Substitutions in a nanobody modelled against a haloacid dehalogenase

The starting design was a 116-residue nanobody that lay against helices and loops of its target, a haloacid dehalogenase from Anaerostipes. All structures and outcomes here came from computation, and no affinity was measured. Residues are numbered sequentially along each chain, without an antibody numbering scheme.

Target sequence: MKKLLIFDMDGLMFESGKMAFRGYLESARKYDYQMTHDVYYYLTGRTCEEIYDEMKNLYGSENDTRTWREEMLRSKQEILEKEQKIGKKPGLLELLQYCRENEIQTAMASSNDLMMIRQYLQMEQMEGMIPFIVSGEEVRRGKPDPEIFQKACRKAGAEPEEVLVLEDSMVGILAANRAGYQSVWIEDDITELPEYDGKIKLKKSLDRKNMKWGRPDFVCKSLKEVVNLLKEL

Starting design: EVQLVESGGGLVQAGGSLGLSCSASGLIFDDSIMGWYRQAPGKQREFVARIFPDGWKNYADTVKGRFTISRDNAKNTVYLQMNSLKPEDTAVYYCSSLDRDNNDYWGQGTLVTVSS

The two are predicted to dock like this:
Amino acid sequence: MKKLLIFDMDGLMFESGKMAFRGYLESARKYDYQMTHDVYYYLTGRTCEEIYDEMKNLYGSENDTRTWREEMLRSKQEILEKEQKIGKKPGLLELLQYCRENEIQTAMASSNDLMMIRQYLQMEQMEGMIPFIVSGEEVRRGKPDPEIFQKACRKAGAEPEEVLVLEDSMVGILAANRAGYQSVWIEDDITELPEYDGKIKLKKSLDRKNMKWGRPDFVCKSLKEVVNLLKEL
Amino acid sequence: EVQLVESGGGLVQAGGSLGLSCSASGLIFDDSIMGWYRQAPGKQREFVARIFPDGWKNYADTVKGRFTISRDNAKNTVYLQMNSLKPEDTAVYYCSSLDRDNNDYWGQGTLVTVSS
């Protein structure tokens, strides 16, 4: 019986993946970097510090990817300020209600910093709805290291076999696997947004099918389907 | 057209009590998450209390134990009972709603002033 659900935030609870990709596109056009969907999926779920390192690896140390990433973050913040809304993933409030009704605890484990997490919760009127939060600032190593999920489990006082991790990212599923927790993968599909074929190219081609994905125990189309899964477990 | 109309604001001495109400129209009240936010001059709007369609309630730490939110689905009305009021509770109080399609609506606000 599951007694704790651990939620990732970006691309799982909120439509923030598309917003982040829009930021990448605007900034990639400015600095003329090739930006593909696969680059996004490779980077998402990591801490900010790790994303800086991975972007340097992807495009080469001779390119100033830090300036590109900083512009991406500025563009994303401008989008947030202009729109004042992110959007909830389908079934989020329904799933949280199911958890309340069935005495299933909830926690969030997000690679974002606490200030950004609080901003998103405020924008979506979700203050106080998730009692346990672990931010990227609280861990020594980010996803795919299991530390963030292990810390969430400890904060909630749950046993590992009672935990279900909900994730959309490659590194998140790997982290859940390494923690020994069961996991649900829910795809955050941002592929309706266009790619940009800039002059500064990836040093190594990326293909989602060939990335080091973990092995989710379950696959759901939405958080609404997680309710049905929980009834079966 | 969705309308949220707050009432019950006013001047009250510290340690006193005040009841706010919010009448809602143009929405499916029984399916809406209803809430109260407040904004003091020069500060950001902050969460106060929330009540779900199933009756579950959620409070900001700063008001827990002093404020009570409730709803009357037959009257399409949400209430905020404020007890043991402090000068720092002085603010414009806004009624809010959040429907199942993630649309949010806001009232015009009612001023609560807590004098020392």
């Amino acid at each position: 019986m599951k007694k704790l659900l651990i939620f990732d935030m970006d691309g799982l609870m909120f439509e923030s993946g598309k917003m982040a990709f829009r930021g990448y596109l605007e900034s990639a056009r400015k600095y003329d970097y090739q930006m593909t969907h696969d680059v996004y999926y490779y980077l998402t779920g990591r801490t900010c510090e790790e994303i800086y390192d991975e972007m340097k690896n992807l495009y080469g140390s001779e390119n100033d990817t830090r300036t590109w990433r900083e512009e991406m973050l500025r563009s994303k913040q401008e989008i947030l300020e202009k729109e004042q809304k992110i959007g909830k993933k389908p079934g989020l409030l329904e799933l949280l209600q199911y958890c309340r009704e069935n005495e299933i605890q909830t926690a969030m484990a997000s690679s974002n910093d606490l200030m950004m997490i609080r901003q998103y919760l405020q924008m979506e009127q979700m203050e106080g709805m998730i009692p346990f939060i672990v931010s990227g600032e609280e861990v020594r190593r980010g996803k795919p290291d299991p530390e963030i999920f292990q810390k969430a489990c400890r904060k909630a006082g749950a046993e590992p076999e009672e935990v279900l991790v909900l994730e959309d990212s490659m590194v998140g599923i790997l982290a859940a696997n390494r923690a020994g927790y069961q996991s649900v993968w829910i795809e955050d599909d941002i592929t309706e947004l266009p790619e940009y074929d800039g002059k500064i190219k990836l040093k190594k081609s990326l293909d989602r099918k060939n990335m080091k994905w973990g092995r989710p125990d379950f696959v759901c189309k939405s958080l609404k389907e997680v309710v049905n899964l929980l009834k079966e477990l | 057209e969705v309308q949220l109309v707050e009432s019950g604001g006013g001047l009250v001495q510290a340690g006193g009590s005040l009841g706010l109400s919010c009448s809602a129209s143009g929405l499916i009240f029984d399916d809406s998450i209803m809430g109260w936010y407040r904004q003091a001059p020069g500060k950001q709007r902050e969460f106060v209390a929330r009540i779900f369609p199933d009756g579950w309630k959620n409070y900001a730490d700063t008001v827990k134990g002093r404020f009570t939110i409730s709803r009357d689905n037959a009257k399409n009305t949400v209430y905020l009972q404020m007890n043991s009021l402090k000068p720092e509770d002085t603010a414009v109080y806004y009624c809010s709603s959040l429907d199942r399609d993630n649309n949010d609506y806001w009232g015009q606000g009612t001023l609560v002033t807590v004098s020392s």

The binder's CDR2 loop sat against the target's Arg100 and Met129 and reached Glu127, while CDR3 met Lys85, Lys88 and Gln125. The framework took part too, with Tyr37 and Trp106 resting on the target's Gln125 and Phe47 on Glu127. Each step made one substitution in the incumbent, the best design up to that point.

With N58G in CDR2, predicted binding got worse. The binder's Asn58 had only grazed the target's Glu127, Gly128 and Met129, and the variant could not be placed with confidence. Such light contact hardly explains the loss, though glycine may have made the backbone too flexible.

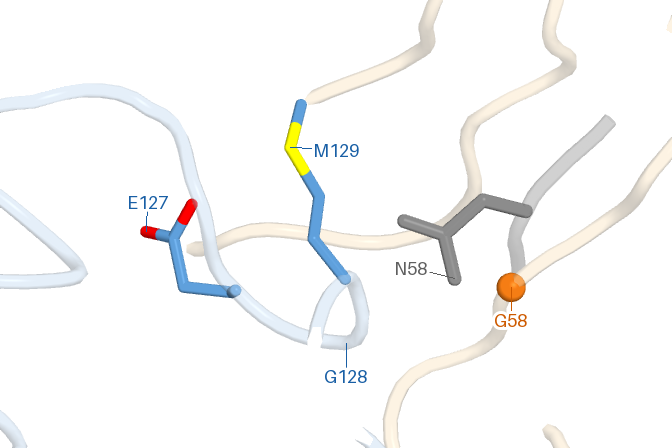
N58G beside the target's Glu127, Gly128 and Met129, with the old side chain gray, the new one orange and target residues blue. Each close-up shows one of several predicted models, with close polar atoms joined by dashes; the text counts only contacts that most of the models share.

The CDR3 substitution L98H badly undermined the modelled interaction. The binder's Leu98 had packed against the target's Gln125, and histidine left no reliable pose. Its rigid ring may have fitted poorly in a space that a branched side chain had filled.

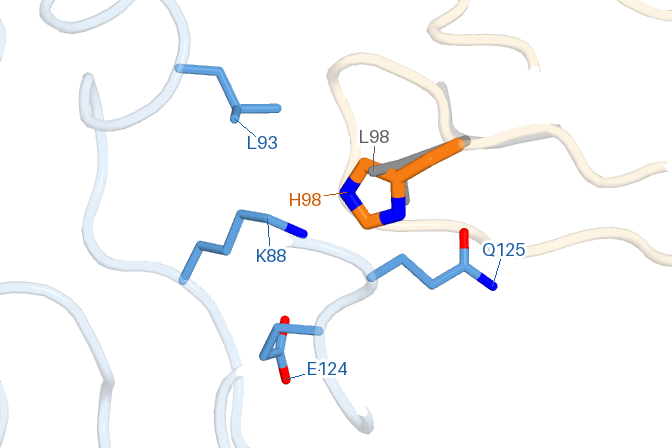
L98H with the target's Lys88, Leu93, Glu124 and Gln125.

The predicted affinity of the D104V variant came out behind the incumbent's. Asp104, in the binder's CDR3, had formed a salt bridge with the target's Lys85. Valine cannot pair with a lysine, which plausibly explains why its placement became uncertain.

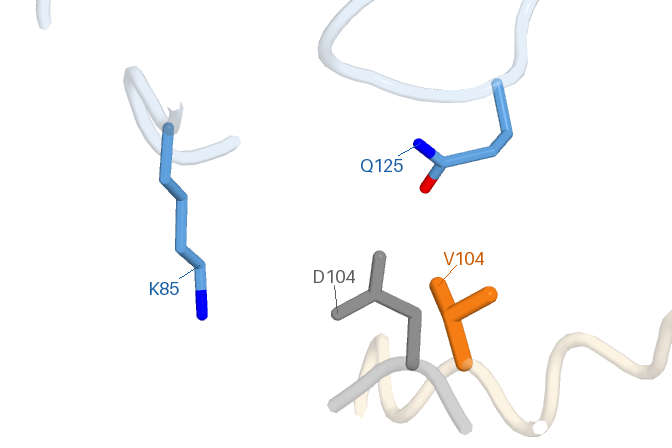
D104V with the target's Lys85 and Gln125.

Introducing F52Y in CDR2 gave tighter predicted binding, and this variant became the incumbent. Phe52 had packed on the target's Arg100 and Met129, whereas tyrosine kept only Arg100. Elsewhere, the binder's Asn102 gained a hydrogen bond to the backbone of the target's Lys89. The new hydroxyl had no evident partner, so the benefit may have come from a small shift in how the binder sat.

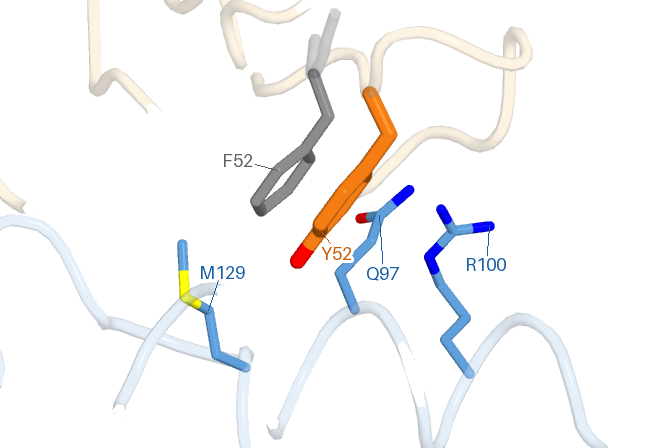
F52Y with the target's Gln97, Arg100 and Met129.

The binder carrying W56R was predicted to underperform the incumbent by a wide margin. Trp56 in CDR2 had lain against the target's Arg100, and the variant had no dependable pose. An aromatic face suits arginine's flat, positive end, whereas another arginine probably brought repulsion.

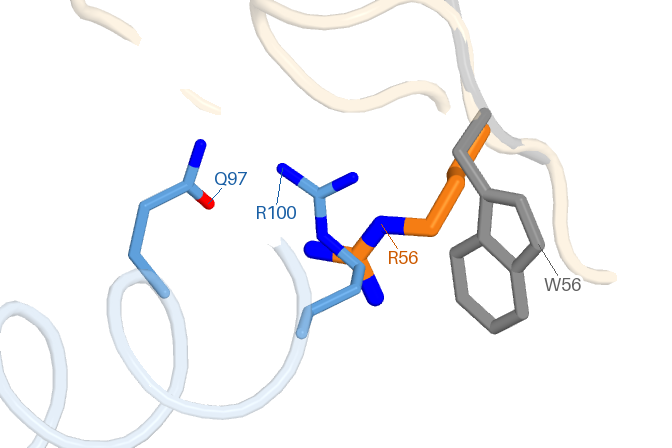
W56R, laid onto the earlier design's pose, with the target's Gln97 and Arg100.

When it came to D54N, also in CDR2, computed binding got much worse. The binder's Asp54 had made a salt bridge with the target's Arg100, and with asparagine the complex could not be modelled confidently. Asparagine keeps nearly the same shape, so the missing charge was the likely cause.

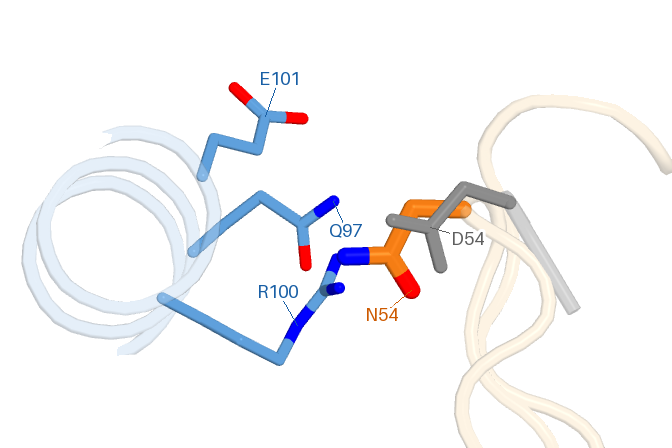
D54N, superposed on the earlier design's pose, with the target's Gln97, Arg100 and Glu101.

L98Q left the predicted interaction essentially undisturbed, and the incumbent stayed. Glutamine packed on the target's Leu93 and Gln125, as leucine did in the incumbent. The binder's Asp104 gained a salt bridge to the target's Lys88 and contact with Gln125, but also approached the like-charged Glu124, and these effects may have cancelled. A flexible polar side chain was tolerated where histidine had not been.

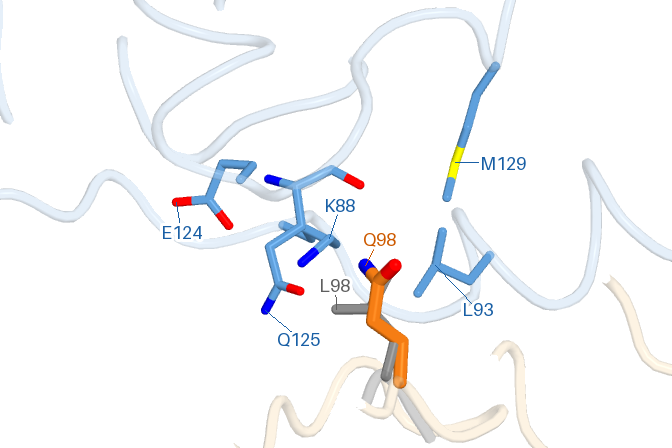
L98Q with the target's Lys88, Leu93, Glu124, Gln125 and Met129.

In computed affinity, D54Y came out far behind the incumbent. The binder again gave up its salt bridge to the target's Arg100, and no trustworthy pose emerged. A bulky aromatic ring apparently could not stand in for the charge.

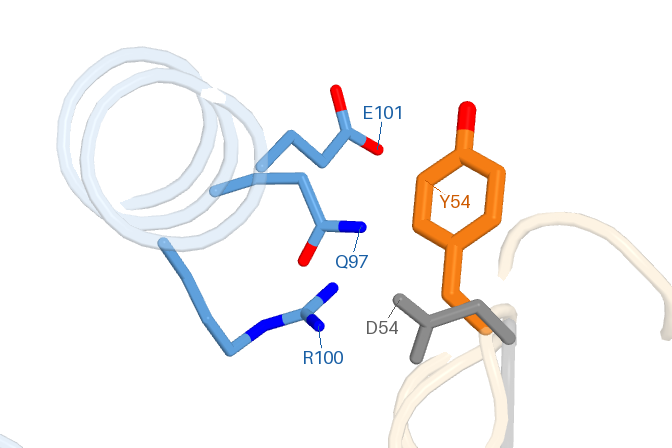
D54Y, overlaid on the earlier design's pose, with the target's Gln97, Arg100 and Glu101.

Introducing D104E tightened predicted binding, and the substitution was carried forward. Glutamate kept aspartate's salt bridge with the target's Lys85 and its hydrogen bond to Gln125. The differences lay elsewhere: the binder's Ile33 now packed on the target's Gln97, and the binder's own Arg100, in CDR3, packed on Glu94 and Gln97. The binder's Arg45 and Ser96 lost hydrogen bonds to the target's Gln122 and Gln125, respectively. The longer acid may have let the binder settle toward the Gln97 helix without releasing Lys85.

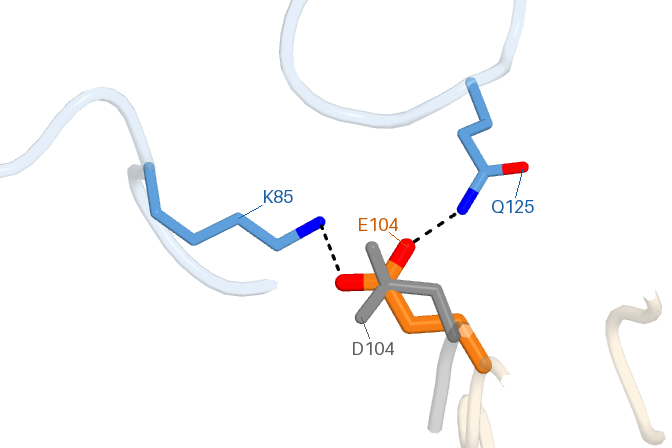
D104E with the target's Lys85 and Gln125.

The binder carrying the reversion Y52F fell far short of the incumbent in modelled binding. Phenylalanine kept the target's Arg100 and regained Met129, but the binder's Ile33 and Arg100 lost their new packing, and its Asp54 moved close to the target's like-charged Glu101. This suggested that tyrosine helped hold the favorable seating, although no direct contact showed how.

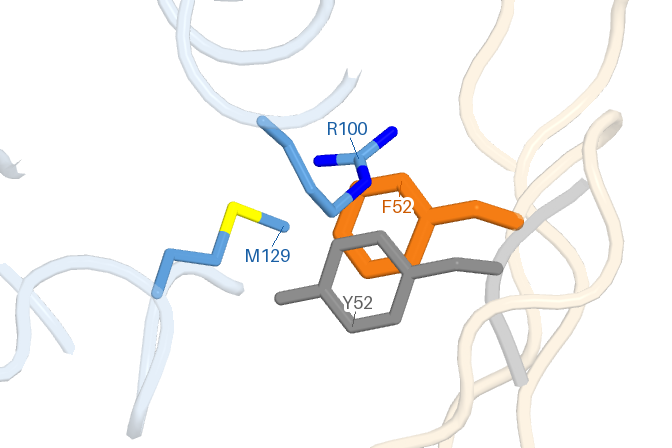
Y52F with the target's Arg100 and Met129.

With N102D in CDR3, predicted binding got worse. The binder's Asn102 had packed on the target's Lys88 and Leu93 and hydrogen-bonded to the backbone of Lys89 and Leu93. Aspartate stayed on Lys88 and formed salt bridges with it and Lys85, but lost the backbone bonds and sat near Glu124. The packing by the binder's Ile33 and Arg100 around the target's Gln97 also disappeared. The neutral amide's backbone bonds seemed to be worth more than extra charge pairing.

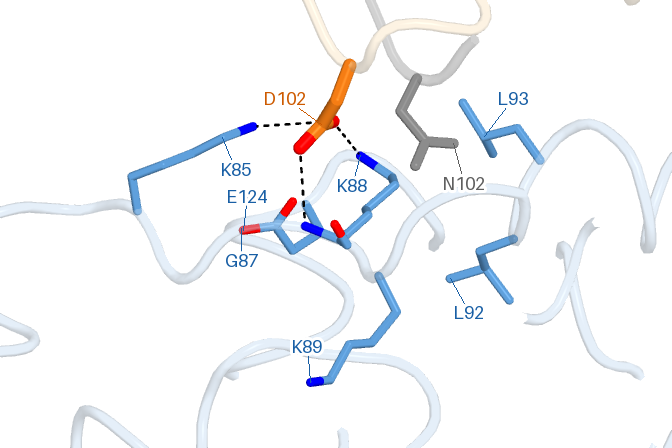
N102D with the target's Lys85, Lys88, Lys89, Leu93 and Glu124.

R100S in the binder's CDR3 severely undermined the computed interaction. The arginine had packed on the target's Glu94 and Gln97, made a backbone-to-backbone hydrogen bond with Glu94 and formed a salt bridge with Glu101. Serine made no lasting contact, presumably lacking both reach and charge. The binder's Ile33 slipped from Gln97 to Met129, and the returning hydrogen bonds from its Arg45 and Ser96 did not compensate.

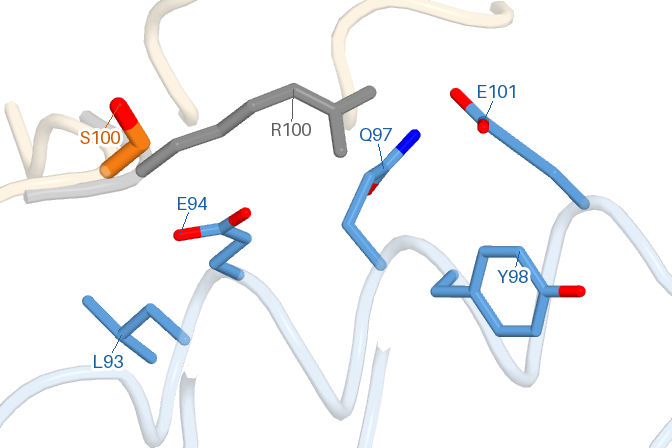
The binder's R100S with the target's Leu93, Glu94, Gln97 and Glu101.

Tried again with Glu104 now in the binder, L98Q came out ahead in predicted affinity and joined the incumbent. Leucine had simply packed on the target's Leu93 and Gln125. Glutamine kept the Leu93 contact and hydrogen-bonded to Lys88 and the backbone of Gln125, while the binder's Ile33 added packing on Met129. Only D104E separated this background from the earlier one, so the longer acid probably positioned the amide to reach its partners.

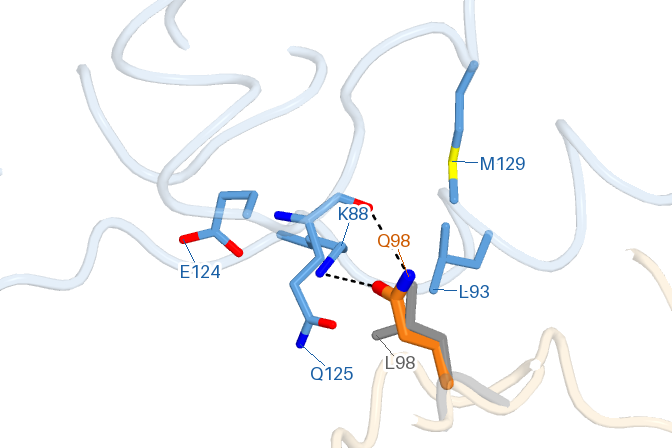
L98Q in the Glu104 background, with the target's Lys88, Leu93, Glu124, Gln125 and Met129.

Introducing R50E in CDR2 gave much looser predicted binding. The binder's Arg50 had formed a salt bridge with the target's Glu127, hydrogen-bonded to the backbone of Gln125 and Glu127, and packed on Met129. The variant could not be placed reliably, probably because it set a negative charge against Glu127.

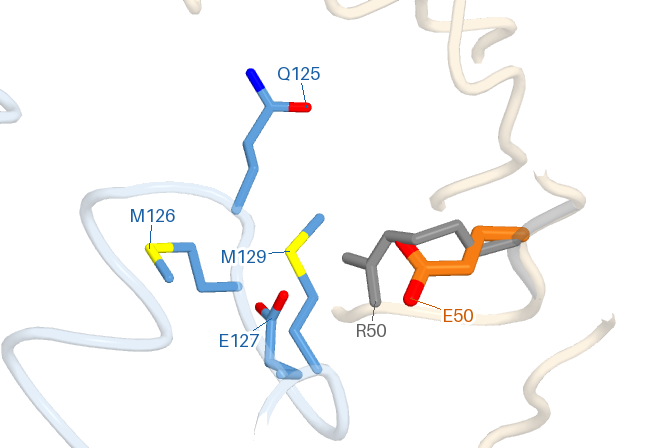
R50E, laid onto the earlier design's pose, with the target's Gln125, Glu127 and Met129.

The binder carrying R50F was predicted to outperform the incumbent by a wide margin, and replaced it. Phenylalanine gave up arginine's salt bridge and hydrogen bonds and lay on the target's Gly128 and Met129. The binder's Tyr52 added packing on Gln97 and Met129, and its Asp31 made a backbone hydrogen bond to Gln97, although its Tyr37 lost contact with Glu127. A flat nonpolar ring suits glycine and methionine and avoids the cost of stripping water from a charge. The trouble with glutamate thus seemed to be its own charge more than the loss of arginine.

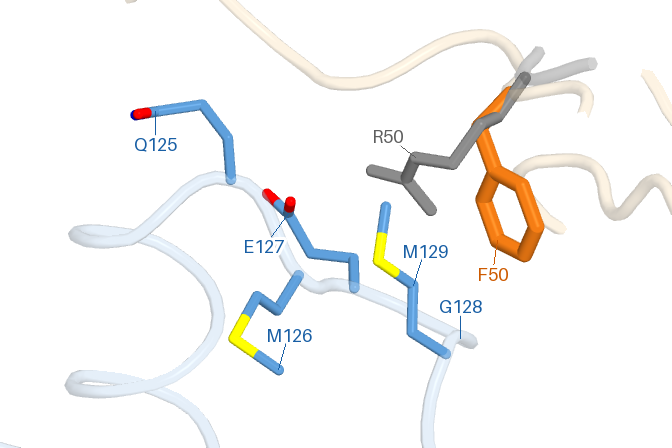
R50F with the target's Gln125, Glu127, Gly128 and Met129.

With D54M, modelled binding got far worse. Methionine could not keep the binder's salt bridge to the target's Arg100, and its pose was uncertain. As with asparagine and tyrosine, the absent negative charge was the simplest explanation.

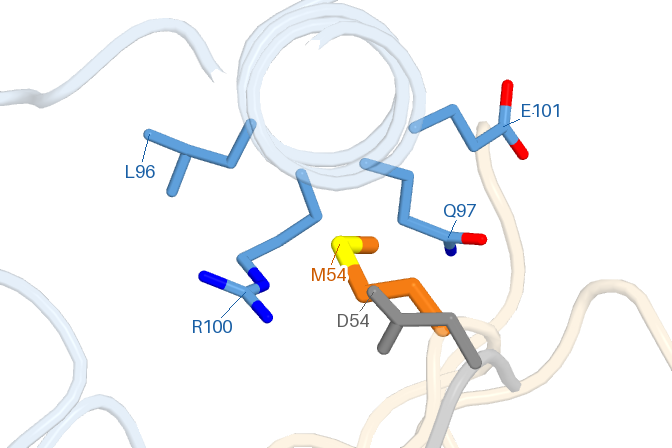
D54M, superposed on the earlier design's pose, with the target's Leu96, Gln97, Arg100 and Glu101.

The best design overall combined R50F, F52Y, L98Q and D104E. It had a confidently modelled interface and was predicted to bind far better than the starting design.

Final design: EVQLVESGGGLVQAGGSLGLSCSASGLIFDDSIMGWYRQAPGKQREFVAFIYPDGWKNYADTVKGRFTISRDNAKNTVYLQMNSLKPEDTAVYYCSSQDRDNNEYWGQGTLVTVSS

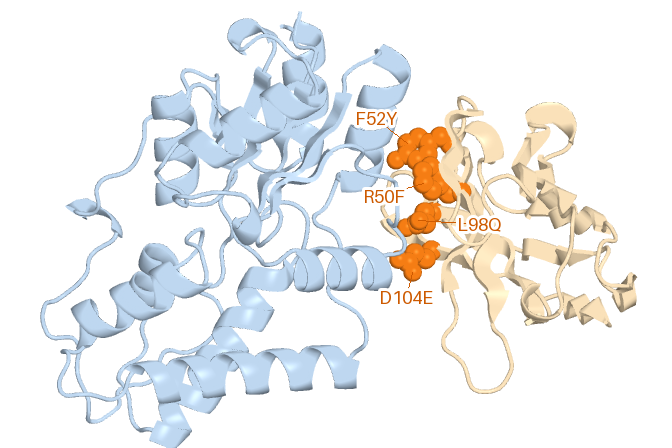
The whole final complex, with the target pale blue, the binder pale orange and the side chains that differ from the start as orange spheres.

In CDR2, the predictions favored surrounding the target's Arg100 with aspartate at binder position 54, tryptophan at 56 and tyrosine at 52. They favored phenylalanine at 50 over the target's Gly128 and Met129, and keeping asparagine at 58, which ended up hydrogen-bonded to the Gly128 backbone.

In CDR3, they favored glutamate at 104 facing the target's Lys85 and Lys88 and, with it in place, glutamine at 98 reaching Lys88 and the Gln125 backbone. Asparagine at 102 served the backbone of the target's Lys89 and Leu93, and arginine at binder position 100 spanned Glu94, Gln97 and Glu101.

The predictions disfavored removing the charge at binder positions 54, 100 or 104, adding an acid at 50 or 102, and placing arginine at 56, glycine at 58 or histidine at 98. Returning to phenylalanine at 52 was also costly. Overall, they favored charge pairs at selected sites, amides where the target offered its backbone, and nonpolar packing around its Met129.